# Reshaping an antibody against a Paenibacillus WYL domain-containing protein

Our target, a WYL domain-containing protein from Paenibacillus: MIQNYIGRTVQIIYNDRNRKISIRTIEVRAVRDSKVKAFCLDANAPRTFNIEQIIDVELVKQRAG

Our starting binder, an antibody Fv: VH: EVQLVQSGAEVKKPGSSVKVSCKASGGSSRNFFVSWVRQAPGQGLEWMGGILLSTGITNYAQKFQGRVTITADESTSTAYMELSSLRSEDTAVYYCARERLFSDELGMSWGQGTLVTVSS VL: NFMLTQPHSVSESPGKTVTISCTRSSGSISSSDVYWYQQRPGSAPTTVIYRNDQRPSGVPDRFSGSIDSSSNSASLTISGLKTEDEADYYCQSDEDGYPIFVFGGGTKLTVL

Structure prediction before any mutation:
């Protein structure tokens, strides 16, 4: 559940409009009304994502040495 | 360990179609993406397209748009690639390759390849 | 849309070091992760480097990867060359956060 990641940095697989998928790295700020307010590291900007369009979510892991 | 097992070699005539299957072991995940990559004799690897197994959403390389159809059966962890209007230059080994879409993935895990020969 | 350009072939003697380049034609090499695959004759490719510079378990530490933003390229370096390293090597990247993949043209490594 994306709401379990508030305050965390995650990767999401997101179904953009026109059935395109993308991988986004986001800091989750808030989850309300089927929306995720986040800071998108890829865009270096705030973004709002629809929960219904989030296909999968995973915590950003430290790189293995 | 992930193993991808592809269907056997095929000999086809120009103008026909071929459908290659690719069954993945090791369970399912919503972030598994299966690509189809071909390699003509003595040539390099060429990405054709792929499919997110969990949703059936596909991406195609522009070169193959309109000739390739990629589908999946998530319940059997099997992807399919169908290439239509075959020509002699479509003679190649066709690979399936699977990866997780998140950045901690070890890259593609490859099937054994399927030789498709197009000759009159 | 971008291309990844590799030398067609490289050769070097056993015990020496070789570097295979992978130059991105447009956009930044740093905007997506670069992967390297080894393909021996008659076999499917296998991963030797993932996420620019990481080795899968079982890949010798004489294989290393790097990124050079100033030349907009990635490199695969193989030190202590062995005859078993003779293979084709491909770099691969994606279109900036979309699962649309691009392979380099491949490099034949000959170990003389």
């Amino acid at each position: 559940m994306i709401q379990n990641y508030i305050g965390r940095t995650v990767q999401i697989i997101y179904n953009d409009r026109n059935r395109k998928i993308s991988i986004r790295t986001i800091e989750v700020r808030a989850v309300r009304d089927s929306k995720v307010k986040a800071f998108c590291l890829d865009a270096n900007a705030p973004r709002t994502f629809n929960i219904e369009q989030i296909i999968d979510v995973e915590l950003v892991k430290q790189r293995a040495g | 360990e992930v193993q991808l097992v592809q269907s056997g070699a095929e000999v086809k005539k120009p103008g026909s179609s071929v459908k290659v299957s690719c069954k993945a072991s090791g369970g399912s995940s919503r972030n598994f993406f299966v690509s189809w990559v071909r390699q003509a004799p003595g040539q390099g690897l060429e990405w054709m397209g792929g499919i997110l197994l969990s949703t059936g959403i596909t991406n195609y390389a522009q070169k193959f748009q309109g000739r390739v159809t990629i589908t999946a059966d998530e319940s059997t962890s099997t992807a399919y690639m169908e290439l239509s209007s075959l020509r002699s230059e479509d003679t190649a080994v066709y690979y399936c390759a699977r990866e997780r879409l998140f950045s901690d993935e070890l890259g593609m895990s490859w099937g054994q390849g399927t030789l498709v020969t197009v000759s009159s | 849309n971008f291309m990844l350009t590799q030398p067609h072939s490289v050769s070097e003697s056993p015990g020496k070091t070789v570097t295979i380049s992978c130059t991105r034609s447009s956009g930044s090499i740093s905007s997506s992760d670069v992967y390297w695959y080894q393909q021996r004759p008659g076999s499917a490719p296998t991963t030797v480097i993932y996420r620019n510079d990481q080795r899968p378990s079982g890949v010798p530490d004489r294989f290393s990867g790097s990124i050079d933003s100033s030349s907009n390229s990635a490199s695969l370096t193989i030190s202590g060359l062995k005859t078993e390293d003779e293979a084709d090597y491909y770099c691969q990247s994606d279109e900036d956060g979309y699962p649309i993949f691009v392979f380099g043209g491949g490099t034949k490594l000959t170990v003389l």

The site lies mostly on strands, around target residues 11–24 and 55–58. It mixes hydrophobic Ile13, Ile21, Ile23 and Ile55 with charged Asp16, Arg19, Lys20, Asp56 and Glu58.

Numbering runs sequentially along each chain, with no antibody scheme, and binder residues are marked heavy or light. Each variant is compared with the reference, the best design so far. All structures and binding outcomes here are computed, not measured.

## Variant 1

Should we expect heavy leucine 52 to tyrosine, heavy phenylalanine 102 to methionine and light glycine 97 to phenylalanine to boost binding? No, expect a steep decline.

In the reference, heavy Leu52 rests on target Ile21 and Ile55, while heavy Phe102 spans target strands 11–13 and 56–58. The variant cannot be placed reliably, so crowding by the new rings is only a guess.

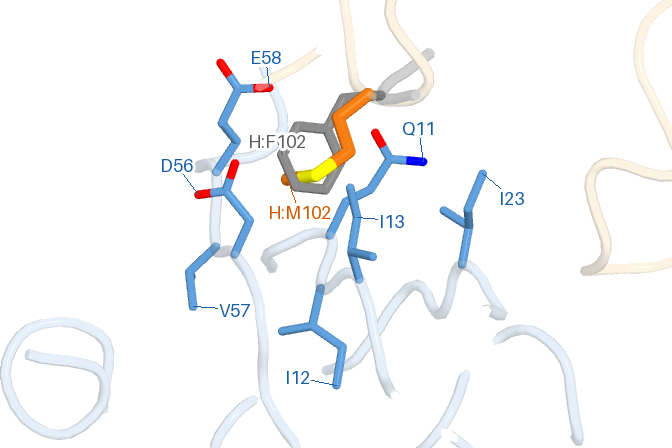
Heavy phenylalanine 102 (gray) to methionine (orange), beside target residues including Ile13 and Val57 (blue). Only one of the repeated predictions is pictured each time, with dashes for its possible hydrogen bonds; some don't hold up in repeat predictions, and the text doesn't count them.

## Variant 2

What outcome do we expect from heavy phenylalanine 102 to lysine with light proline 99 to tryptophan? Binding is likely much impaired.

No dependable complex emerges. Lysine may bring a charge onto the hydrophobic surface around target Ile13, and tryptophan may be too large where proline meets target Ile21.

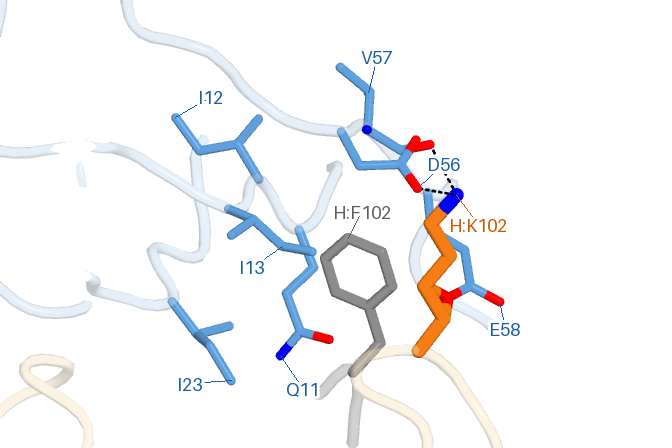
Heavy phenylalanine 102 to lysine, near target Ile13, Ile23 and Glu58.

## Variant 3

What are heavy phenylalanine 102 to histidine, light arginine 51 to tryptophan and light tyrosine 98 to asparagine likely to do to binding? Likely diminish it greatly.

Light Arg51 sits against the similarly charged target Arg63, and light Tyr98 against target Ser22. The new arrangement is uncertain, but lost packing from two aromatic residues may outweigh any relief of repulsion.

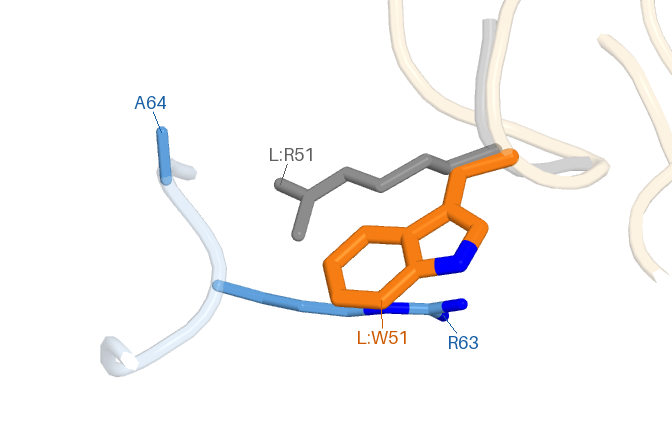
Light arginine 51 to tryptophan, overlaid on the reference pose near target Arg63 and Ala64.

## Variant 4

Is a variant with heavy serine 103 to arginine, light glycine 97 to threonine and light proline 99 to valine predicted to bind more strongly? Yes, it appears to, and it becomes the reference.

Unlike proline, light Val99 has a backbone NH, and it gains a backbone hydrogen bond with target Ile21. Light Thr97 keeps the backbone bond to target Ile23 and adds contact with Arg24. Heavy Arg103 trades serine's hydrogen bonds to target Gln11 for a salt bridge to Glu58, which heavy Arg100 loses. The swaps arrive together, so we cannot single one out.

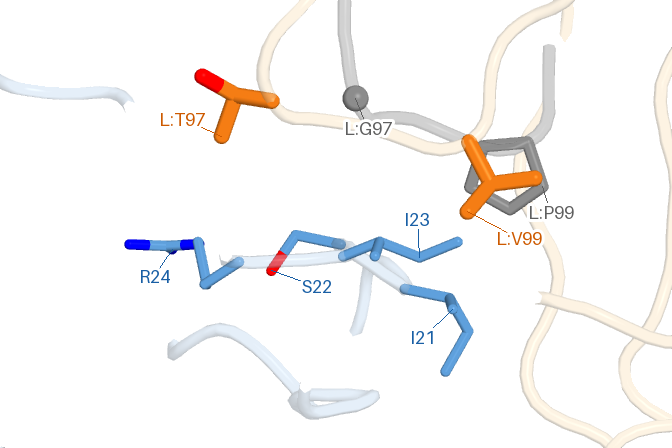
Light proline 99 to valine and glycine 97 to threonine, along target Ile21 to Arg24.

## Variant 5

Do heavy threonine 58 to alanine and heavy phenylalanine 102 to leucine improve recognition? Yes, predicted recognition improves, and both are carried forward.

Heavy Leu102 keeps the ring's partners and adds target Ile12, suggesting that a branched aliphatic side chain suits this patch. Heavy position 58 only grazes the target before and after.

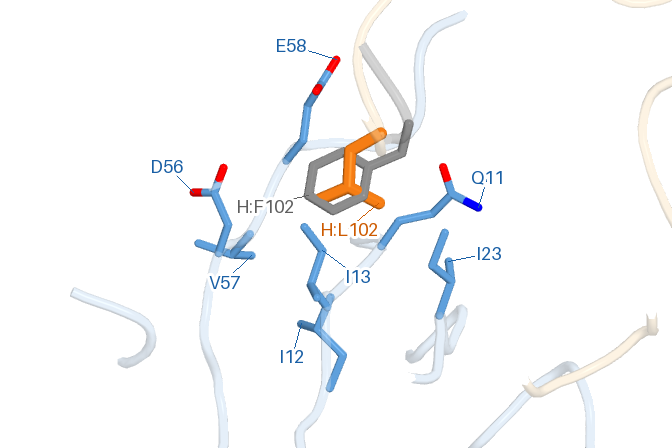
Heavy phenylalanine 102 to leucine, among target Ile12, Ile13 and Ile23.

## Variant 6

Consider heavy arginine 30 to tyrosine, heavy leucine 101 to aspartate and light tyrosine 98 to methionine. Do they raise, lower or preserve binding? They are predicted to lower it sharply.

In the reference, heavy Arg30 hydrogen-bonds to the backbone of target Ile55, light Tyr98 bonds to target Asp16, and heavy Leu101 covers target Ile13 and Ile23. The variant has no trustworthy pose, perhaps because it disrupts those bonds and sets a charge against isoleucines.

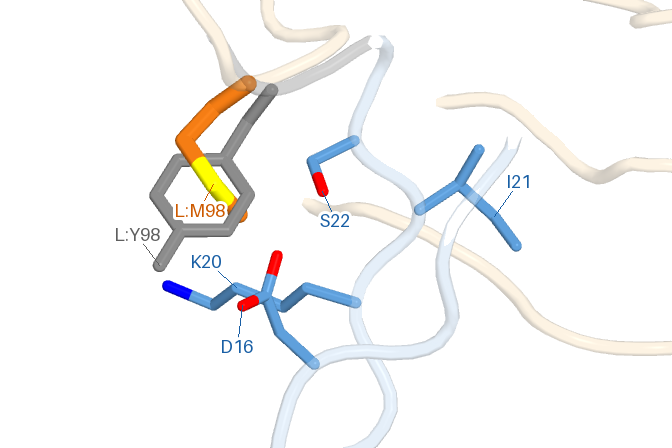
Light tyrosine 98 to methionine, near target Asp16, Lys20 and Ser22.

## Variant 7

Should we expect a boost from heavy isoleucine 57 to serine, heavy leucine 101 to phenylalanine and heavy aspartate 104 to asparagine? No, expect a large decline.

Heavy Ser57 hydrogen-bonds to target Asn15 but gives up packing on Arg19 and Lys20. Heavy Phe101 keeps leucine's partners, yet heavy Leu102 loses its contact with target Ile23 and light Thr97 its backbone bond there, so the ring may displace its neighbours. Heavy position 104 makes no lasting contact either way.

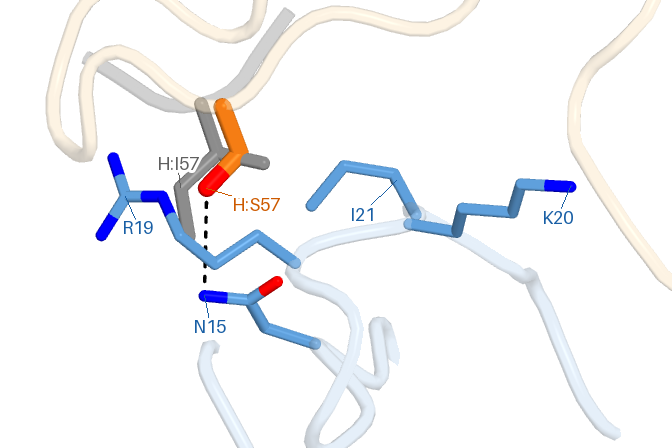
Heavy isoleucine 57 to serine, near target Asn15, Arg19, Lys20 and Ile21.

## Variant 8

How should light threonine 97 to tyrosine with light valine 99 to leucine compare with the reference? Binding is likely impaired.

Both backbone bonds survive, and light Tyr97 reaches target Asp42. However, light Leu99 loses target Ser22 and heavy Ile57 loses target Lys20. The larger side chains may shift how the antibody sits.

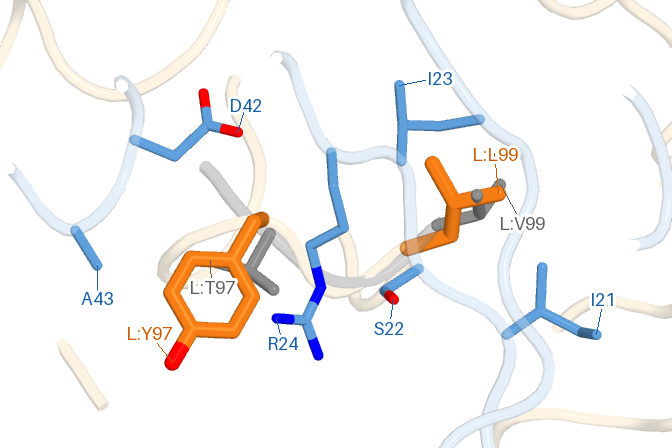
Light valine 99 to leucine and threonine 97 to tyrosine, near target Ile21 to Arg24 and Asp42.

## Variant 9

What are heavy asparagine 31 to histidine, heavy aspartate 104 to glycine and light threonine 97 to isoleucine likely to do to binding? Likely diminish it.

Heavy His31 gains a hydrogen bond to target Asp56, light Ile97 reaches target Asp42, and heavy position 104 stays unengaged. Meanwhile heavy Ile57 and Asn59 slip off target Lys20, and heavy Leu102 off target Ile23. That packing may matter more than the gains.

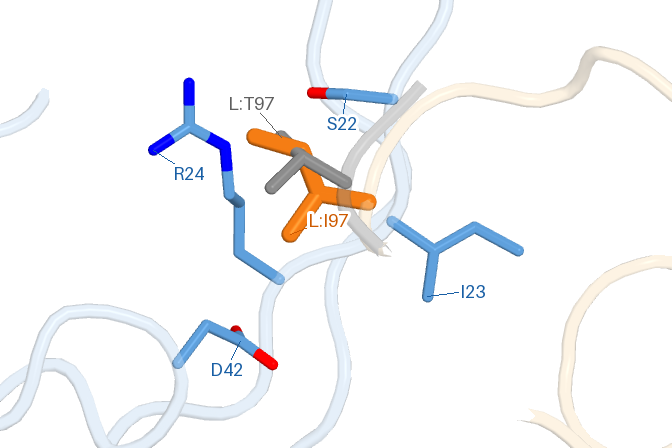
Light threonine 97 to isoleucine, near target Ile23, Arg24 and Asp42.

## Variant 10

Is the variant with heavy alanine 58 to aspartate and light tyrosine 98 to lysine predicted to bind more strongly? No, it appears to bind more weakly.

Heavy Asp58 gains a salt bridge to target Arg19, but light Lys98 keeps none of tyrosine's hold on target Asp16, Lys20 and Ser22. Heavy Asn59 also loses its bond to the backbone of target Ile21. The new charge pair apparently cannot repay these losses.

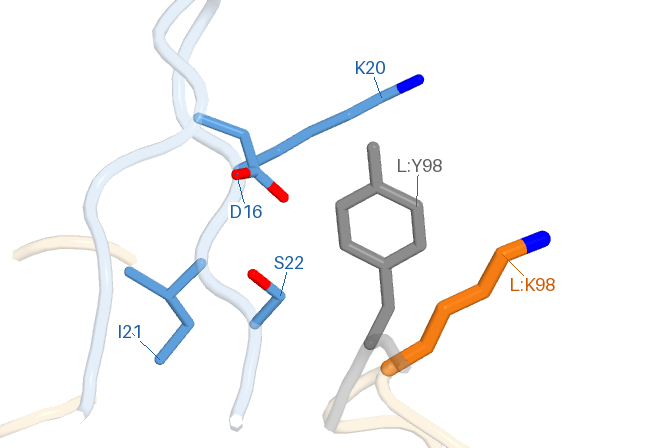
Light tyrosine 98 to lysine, near target Asp16, Lys20 and Ser22.

## Variant 11

Do heavy alanine 58 to glutamate, heavy leucine 101 to phenylalanine and light valine 99 to phenylalanine confer better recognition? No, predicted recognition worsens greatly.

Heavy Leu101 and light Val99 both touch target Ile23 in the reference. Two rings might overfill that space, though the modelled complex is too uncertain to show it.

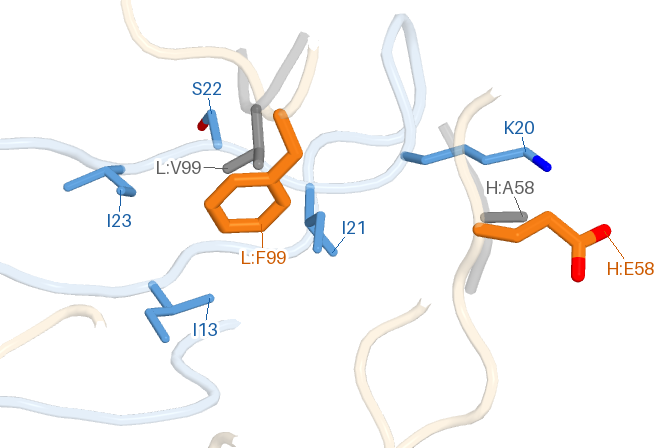
Light valine 99 to phenylalanine and heavy alanine 58 to glutamate, near target Ile13 and Lys20 to Ile23.

## Variant 12

Consider heavy threonine 55 to valine and heavy isoleucine 57 to valine. Do they raise, lower or preserve binding? They are predicted to raise it, giving a new reference.

Heavy Val55 still touches target Ile55, with a methyl replacing threonine's hydroxyl, plausibly a better match for a hydrophobic partner. Heavy Val57 lets go of target Asn15 but keeps Arg19, Lys20 and Ile21. The contacts alone do not explain the gain.

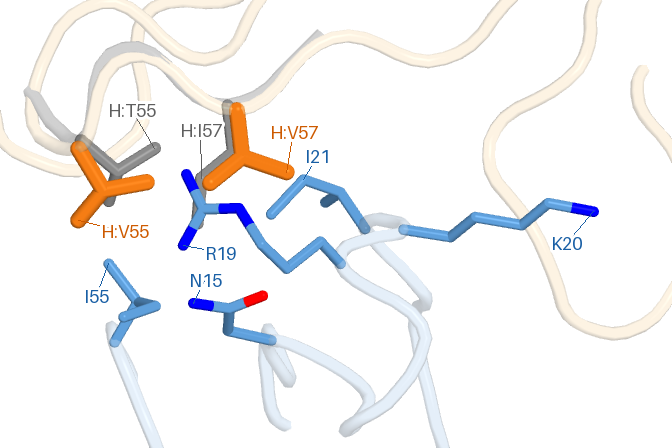
Heavy isoleucine 57 and threonine 55 to valine, near target Arg19, Ile21 and Ile55.

## Variant 13

Should we expect heavy asparagine 31 to glutamine, heavy arginine 103 to lysine and heavy glutamate 105 to threonine to boost binding? Yes, a boost is likely, and all three are kept.

Where asparagine only brushes the target, the longer heavy Gln31 packs against target Ile13 and hydrogen-bonds to Asp56 and Glu58. Heavy Lys103 touches target Glu58 but lacks arginine's salt bridges to both acids. Heavy Thr105 makes no steady contact, though removing a negative charge might help against this acidic stretch.

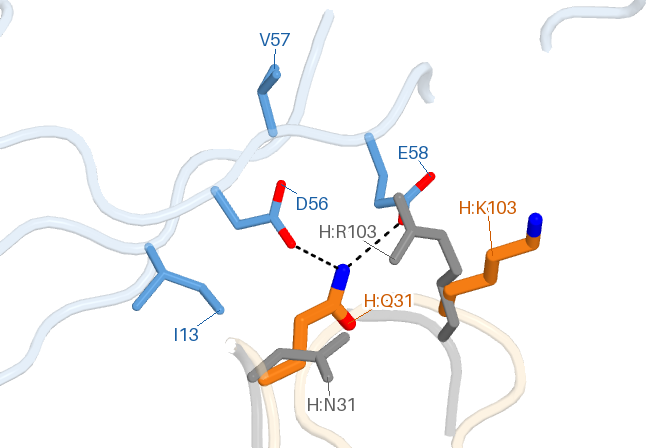
Heavy asparagine 31 to glutamine and arginine 103 to lysine, near target Ile13, Asp56 and Glu58.

## Variant 14

What should we expect from heavy asparagine 59 to tryptophan, heavy leucine 101 to isoleucine and light tyrosine 98 to glutamate? Binding is likely far weaker than the reference's.

With no reliable pose, we reason from the old contacts. Tryptophan may break heavy Asn59's bond to the target Ile21 backbone, isoleucine may fit differently over target Ile13 and Ile23, and glutamate may repel target Asp16.

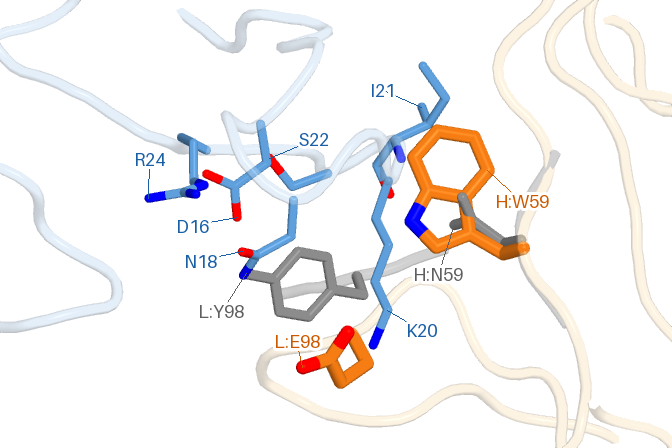
Light tyrosine 98 to glutamate and heavy asparagine 59 to tryptophan, overlaid on the reference pose near target Asp16, Lys20 and Ile21.

## Variant 15

What are heavy arginine 30 to tyrosine, heavy leucine 52 to glycine and heavy leucine 102 to methionine likely to do to binding? Likely diminish it severely.

Glycine removes the side chain covering target Ile21 and Ile55, tyrosine may forfeit arginine's bond to the target Ile55 backbone, and flexible methionine may sit less snugly on target Ile13. No convincing complex is available to separate these explanations.

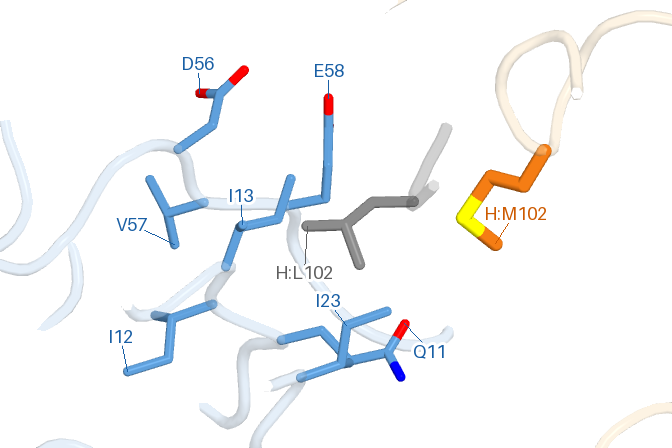
Heavy leucine 102 to methionine, overlaid on the reference pose near target Ile13, Ile23 and Glu58.

## What this target wants

The best design is variant 13, which also carries the swaps of variants 4, 5 and 12. Its interface is confidently modelled, and it is predicted to bind far better than the start.

Its sequence: VH: EVQLVQSGAEVKKPGSSVKVSCKASGGSSRQFFVSWVRQAPGQGLEWMGGILLSVGVANYAQKFQGRVTITADESTSTAYMELSSLRSEDTAVYYCARERLLKDTLGMSWGQGTLVTVSS VL: NFMLTQPHSVSESPGKTVTISCTRSSGSISSSDVYWYQQRPGSAPTTVIYRNDQRPSGVPDRFSGSIDSSSNSASLTISGLKTEDEADYYCQSDEDTYVIFVFGGGTKLTVL

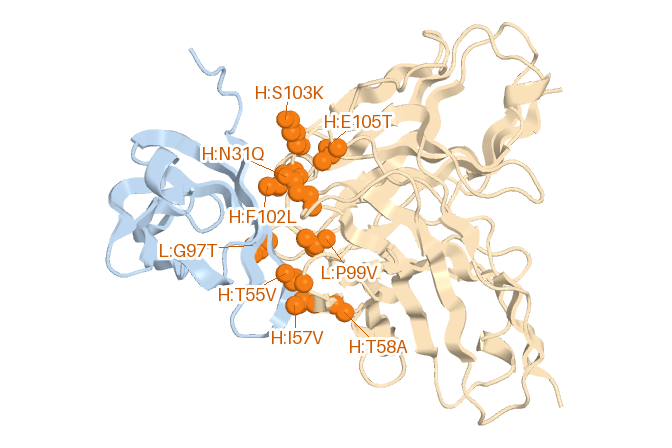
The final complex, with the target pale blue, the binder pale orange and side chains changed from the start as orange spheres.

The predictions favor moderately sized aliphatic side chains over the target's isoleucines: heavy Leu101 and Leu102 on target Ile13 and Ile23, and heavy Leu52, Val55 and Val57 across target Ile21 and Ile55.

They also favor hydrogen bonds to the target's backbone, from light Thr97 to target Ile23, from light Val99 and heavy Asn59 to target Ile21, and from heavy Arg30 to target Ile55. The target's acids are met by neutral donors with enough reach, light Tyr98 for Asp16 and heavy Gln31 for Asp56 and Glu58, with heavy Lys103 alongside.

They disfavor variants that put charges at heavy 101 or 102, replace light Tyr98 or heavy Leu52, or enlarge heavy Leu101, light Thr97 or light Val99. Because every variant combines swaps, these are patterns across designs, and no single swap's effect is established.